# A helical minibinder against an Actinomyces helix-turn-helix protein

The target is a helix-turn-helix DNA binding domain protein from Actinomyces, and the binder is a three-helix protein of 63 residues.

Target sequence: MSDTTPQDTSPQNPGASTDPAKSTNPHDDADPGGGRVWSRPRPTPEQLRDKAARYLKLIDEDREIARLLGLGLSPQQAAERTGAEVRTARTIAQDLAAGEEVRPVTPEELGWRRAVGQISTEEMMKRLRTWPYTFGRIRGYDFWERGSWDDVDSLHSDHFLSREEYHELRVIADSMPHPPDDPMPWEKKHQQQ

Starting design: MRAYEVVKRELLRALVAGESAEVVAELYDRFRELVGDDRSLNDARRHARVIVFRYEEHLRAQQ

In silico complex, binder last:
């Protein structure tokens, strides 16, 4: 008996959707909080692990620089020890002097740690379920102000979260307060009369 | 100015001008091709996604 786990690579996209804005186009995301699906092809698990590892290396290096500076090393010494550029270590030193936390843990990091096997799905989801999310919004109609929920949205779009995991977190996040967007030009009808 | 910024500006202009869904989708597709998987552009990517979504809601509400 061979043990096979056939991967379902064919997303069935039945025409049950009644919202053409959400599902009519392969680079559209049917999920308003998850954005449009536009990238192809879907990454393999190995590609996801390699991508996560590259991002985590940057985080781990910055944290090591911060640790060395906290032990009294100069930015030049911290850069030498980590292989980083001196400019990077000086920027981190400036952040520390300003009282800023260097590379605080984020929802994206948790997803990446899971992808490389450093934390379990259970540990990742426990922390993501209780995260005190902030939510991005449109400012001045022409730029985006970030929130920490944007990390979860990015994890889903980048395939670091399954649809089921994302949906569970989104139910929680939808119950939390959301700041209003600034209006788009077509939304200013309420100013009339 | 970088190419993705130019296309994003064109997308915003098309939305303000009330262009067709086809024109908006074409600009959005071009924007997404230029942005790709570059994580430094996640905010731009998300902004474009949300404004297109709201425009599509606007068009739907006109029915």
């Amino acid at each position: 008996m061979s043990d096979t786990t056939p991967q379902d690579t064919s997303p069935q996209n039945p025409g049950a959707s009644t919202d053409p804005a959400k599902s009519t186009n392969p680079h559209d995301d049917a999920d308003p909080g998850g954005g449009r699906v536009w990238s192809r092809p879907r990454p393999t698990p190995e590609q996801l692990r390699d991508k996560a590892a590259r991002y985590l290396k940057l985080i781990d290096e910055d944290r090591e620089i911060a640790r060395l500076l906290g032990l009294g090393l100069s930015p030049q010494q911290a850069a030498e020890r980590t292989g980083a550029e001196v400019r990077t270590a000086r920027t981190i030193a400036q952040d520390l002097a300003a009282g800023e936390e260097v590379r605080p843990v984020t929802p994206e990091e948790l997803g990446w740690r899971r992808a490389v096997g450093q934390i379990s799905t259970e540990e990742m989801m426990k922390r993501l379920r209780t995260w005190p999310y902030t939510f991005g919004r449109i400012r001045g109609y022409d730029f985006w102000e970030r929130g920490s929920w944007d990390d979860v949205d990015s994890l889903h779009s980048d395939h670091f979260l399954s649809r089921e995991e994302y949906h569970e977190l989104r139910v929680i996040a939808d119950s939390m307060p959301h700041p209003p967007d600034d209006p788009m030009p077509w939304e200013k009808k309420h100013q009339q009369q | 100015m970088r190419a993705y910024e130019v296309v994003k500006r064109e997308l915003l202009r098309a939305l303000v001008a009330g262009e067709s869904a086809e024109v908006v989708a074409e600009l959005y597709d071009r924007f997404r091709e230029l942005v790709g998987d570059d994580r430094s552009l996640n905010d731009a990517r998300r902004h474009a996604r949300v404004i297109v979504f709201r425009y599509e809601e606007h068009l739907r509400a006109q029915q």

Helix 3 of the binder makes most of the initial contacts, lying across target I138 and W144 and pairing its arginines with acidic target residues such as D153 and D181. Helix 1 meets target D142, P185 and W186, while helix 2 rests against target R36 and W38.

All structures and binding outcomes here come from computation, not measurement. Each mutant is compared with the working design, the best one up to that point. Replacements always refer to the binder.

## 1. K8->E and R32->P

If K8->E and R32->P are made, the binder is predicted to bind worse. K8 has no stable target contact, while R32 lies against target W38. The mutant cannot be placed reliably. Proline may disrupt helix 2, but the charge reversal in helix 1 could also contribute. Both replacements are dropped.

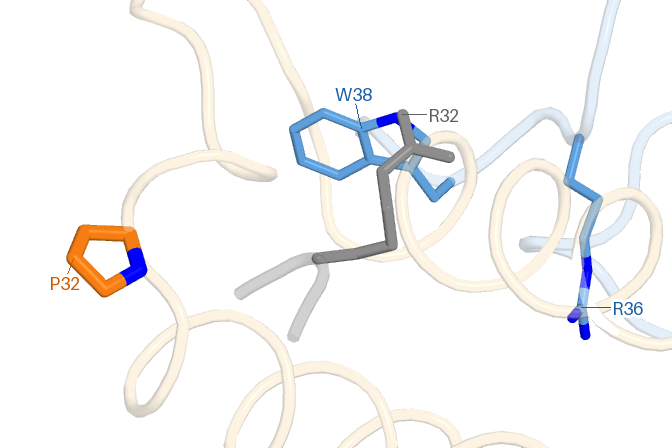
R32->P overlaid on the earlier pose near target R36 and W38, with the old side chain gray, the new one orange and target residues blue. The close-ups each come from a single predicted structure, whose polar contacts are dashed; the text goes by what most predictions agree on, which may be fewer bonds.

## 2. D29->W and R54->N

Together, D29->W and R54->N are predicted to be detrimental to binding. D29 makes no lasting contact, but R54 in helix 3 leans on target I138 and forms salt bridges with target D181 and E187. Short, neutral asparagine cannot supply those bridges. That may explain why no dependable pose emerges, although the bulky tryptophan is also a suspect. Neither is kept.

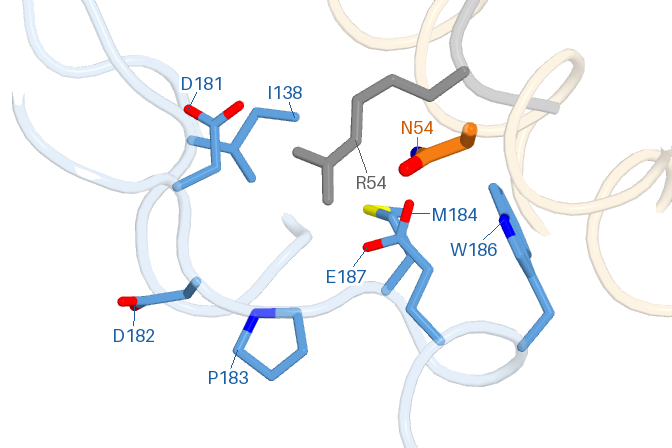
R54->N overlaid on the earlier pose near target I138, D181 and E187.

## 3. F53->I

The F53->I mutant is expected to be on par with the working design. In helix 3, phenylalanine only grazes target K22. With isoleucine the binder shifts, bringing this side chain and binder Y28 and V52 against target P32. These added contacts bring no clear benefit, so F53 stays.

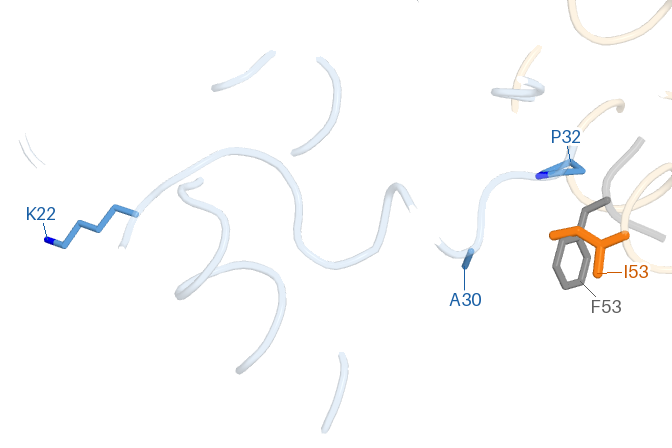
F53->I with target K22, A30 and P32.

## 4. H58->I

With H58->I, the binder is predicted to bind worse. H58, late in helix 3, rests on target W186, and the mutant has no trustworthy pose. A flat ring probably suits the tryptophan better than a branched aliphatic group does. H58 is retained.

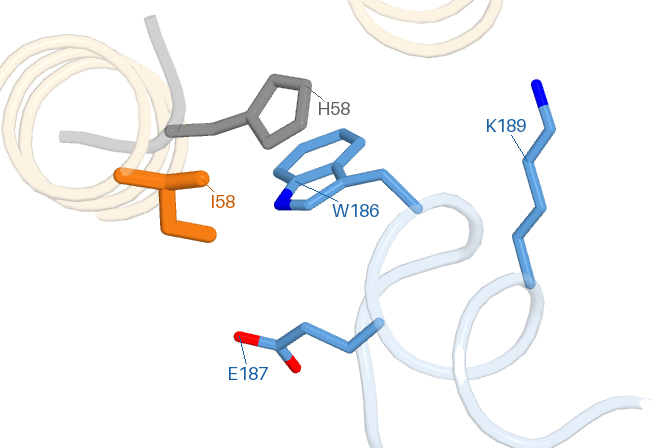
H58->I with target W186, E187 and K189.

## 5. E56->L

For binding, E56->L is predicted to be strongly beneficial. The glutamate in helix 3 only brushes target R36, and leucine only brushes target P32. However, the binder repositions: its Y28 settles against target D31 and P32, and its E26 forms a salt bridge with target R36. Removing a negative charge near this acidic loop may permit the better fit. This mutant becomes the working design.

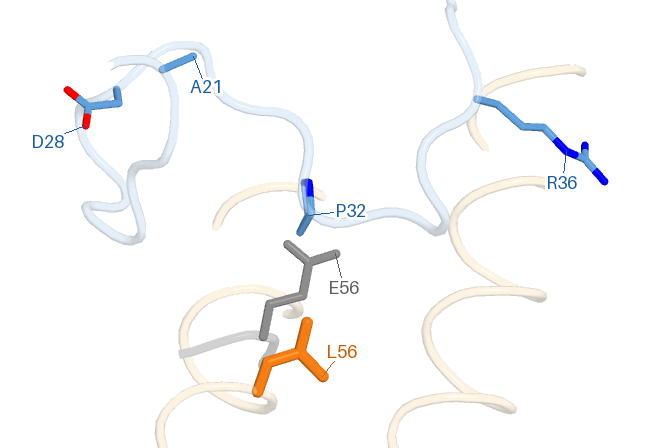
E56->L with target D28, P32 and R36.

## 6. N42->Q

The N42->Q mutant is computed to bind about as tightly as the working design. Either amide, early in helix 3, forms a hydrogen bond with target S154, so the extra length seems to matter little. N42 stays.

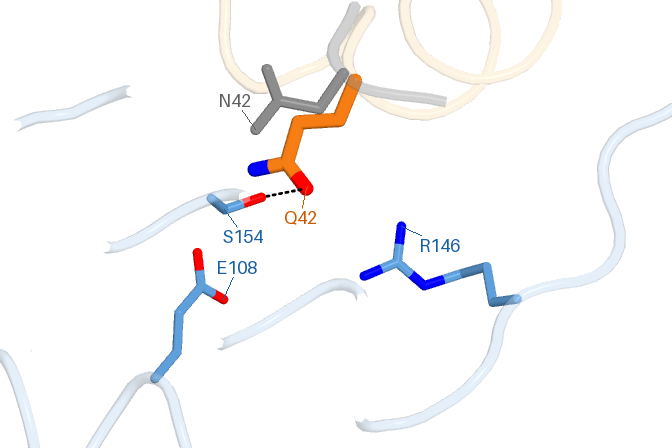
N42->Q with target E108, R146 and S154.

## 7. L12->H

If L12->H is made, predicted binding is far worse. In the working design, L12 of helix 1 nestles against target Y141 and shares a backbone hydrogen bond with it. The mutant finds no reliable pose, suggesting that a polar ring cannot stand in for leucine's hydrophobic fit. L12 is kept.

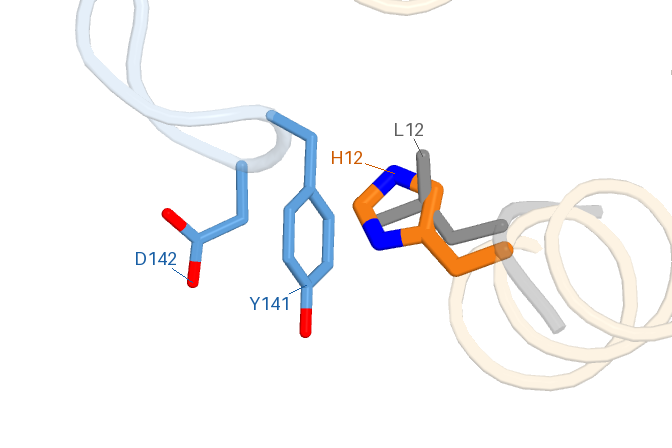
L12->H with target Y141 and D142.

## 8. D43->M

D43->M is predicted to be detrimental. D43 in helix 3 lies against target W144 and forms a salt bridge with target R146, though it is also near the like-charged target D150. Methionine touches W144 and D150 but gives up the bridge, which appears to be worth more than relief from the repulsion. D43 remains.

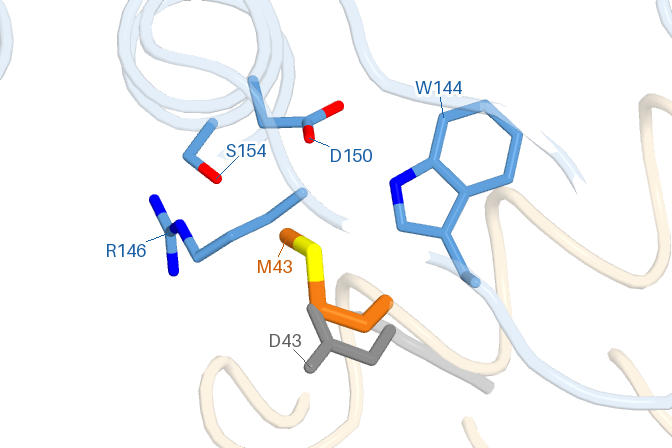
D43->M with target W144, R146 and D150.

## 9. R54->K

The R54->K mutant is expected to bind more tightly than the working design. Arginine bridges to target D181 and E187 and touches target M184. Lysine loses the E187 bridge, keeps the other interactions and also lies against D181. Its slimmer tip may fit better while preserving the charge, though the contacts do not fully explain the gain. K54 is carried forward.

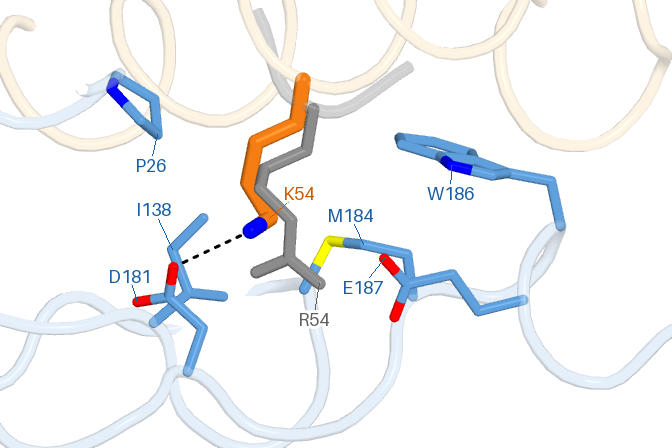
R54->K with target D181, M184 and E187.

## 10. L15->A

With L15->A, the binder is predicted to bind far worse. L15 in helix 1 presses on target W186, and the alanine mutant cannot be positioned with confidence. A methyl group is probably too small to cover the tryptophan. L15 stays.

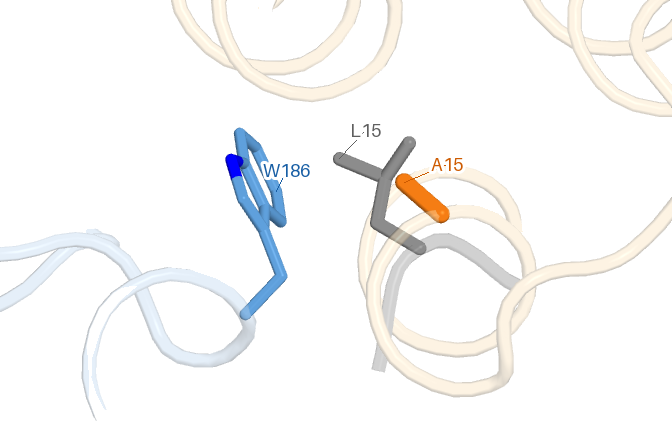
L15->A overlaid on the earlier pose beside target W186.

## 11. R32->L and E33->D

The combination of R32->L and E33->D is predicted to be neutral. In helix 2, R32 bridges to target D31 and touches target W38, while E33 has no stable partner. Afterwards, L32 meets target R36 and D33 meets W38. Binder Y28 loses its hold on D31, and binder R46 its bridge to target D153. Gains and losses may cancel, and arginine appears dispensable at position 32. Neither replacement is adopted.

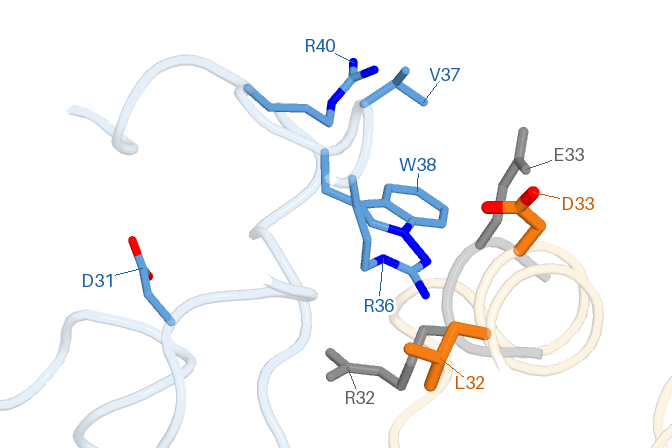
R32->L and E33->D with target D31, R36, W38 and R40.

## 12. A25->S

The A25->S mutant is expected to match the working design. Neither side chain at this helix 2 position holds a steady target contact, so the added hydroxyl seems to have little to do. A25 remains.

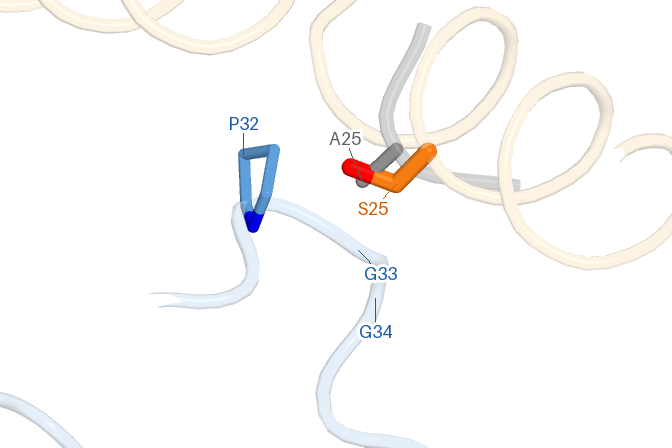
A25->S with target P32, G33 and G34.

## 13. G36->A and R46->H

If G36->A and R46->H are made, the binder is predicted to bind better. In the loop after helix 2, glycine scarcely reaches target R40, whereas alanine rests against it, and binder E33 gains a salt bridge to that arginine.

In helix 3, histidine keeps R46's packing against target W144 and D150 and its hydrogen bond to target S154. It loses the bridge to target D153 and a hydrogen bond to the D150 backbone. The closer fit at R40 may help, or the compact ring may suit W144, but their effects cannot be separated. Both join the working design.

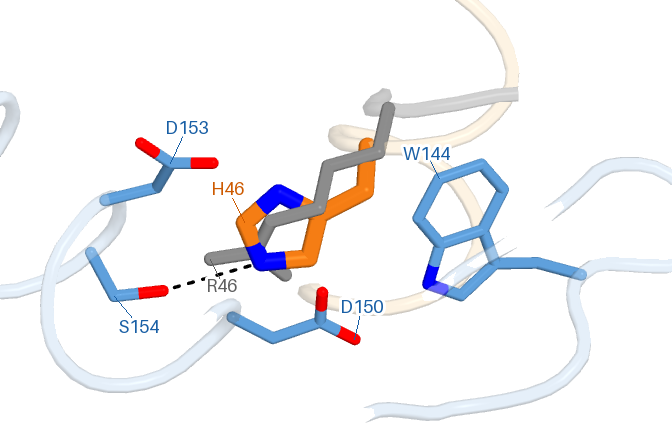
R46->H with target W144, D150, D153 and S154.

## 14. D29->E

For binding, D29->E is computed to be neutral. In helix 2, D29 now forms a hydrogen bond with the backbone of target G34. The longer glutamate instead reaches target R36 and W38, forming a salt bridge with the arginine. The exchange looks even, and D29 stays.

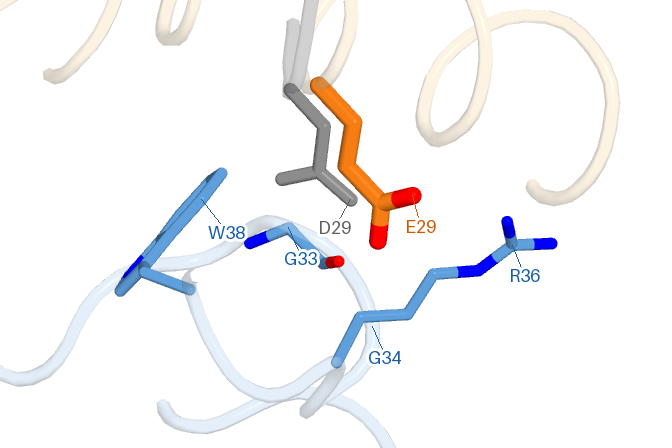
D29->E with target G34, R36 and W38.

## 15. D43->E and R60->T

The mutant with D43->E and R60->T is expected to bind far more weakly than the working design. Glutamate still touches target W144 and R146 but loses the salt bridge. Despite some new packing elsewhere, the hydrogen bond from binder L12 to target Y141 and the bridge from binder E33 to target R40 also disappear.

Position 60 has no stable contact before or after. Since methionine at 43 also loses the R146 bridge and fares worse, D43->E is the likelier cause, although R60->T cannot be excluded. Both are dropped.

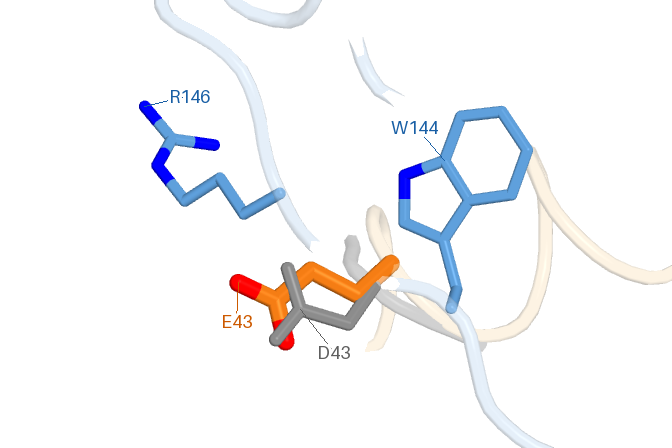
D43->E with target W144 and R146.

## What this target wants

The best design carries G36->A, R46->H, R54->K and E56->L. Its interface is confidently modelled, and its predicted binding is far better than that of the start.

Final design: MRAYEVVKRELLRALVAGESAEVVAELYDRFRELVADDRSLNDARHHARVIVFKYLEHLRAQQ

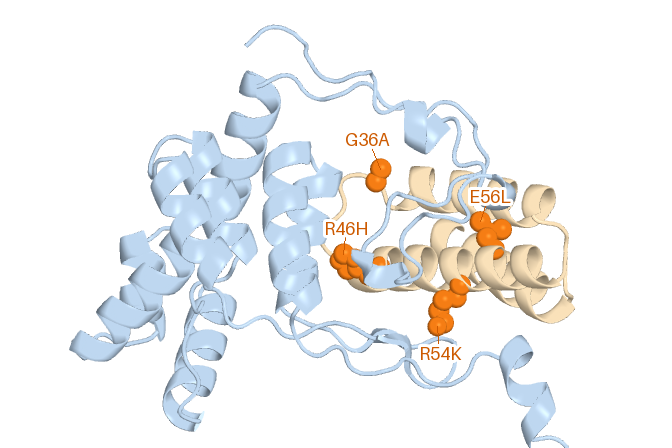
The final complex, with the target pale blue, the binder pale orange and the side chains that differ from the start as orange spheres.

The predictions favor hydrophobic and ring-shaped side chains against the target's aromatics: binder L12 at Y141, and binder L15 and H58 at W186. Binder H47, V50 and I51 cover the patch around target I138 and W144, though they are untested.

Among charged contacts, the models prefer aspartate at binder position 43 opposite target R146, and lysine at 54 opposite target D181. Near target P32, they strongly prefer leucine to glutamate at binder position 56. Binder A36 at target R40 and binder H46 at target W144 are favored as a pair.

Binder positions 25, 29, 42 and 53 tolerate conservative replacements. The predictions argue against shrinking L15, making L12 polar, removing the H58 ring or giving up the D43 salt bridge, and more tentatively against proline in helix 2 or an uncharged residue at 54.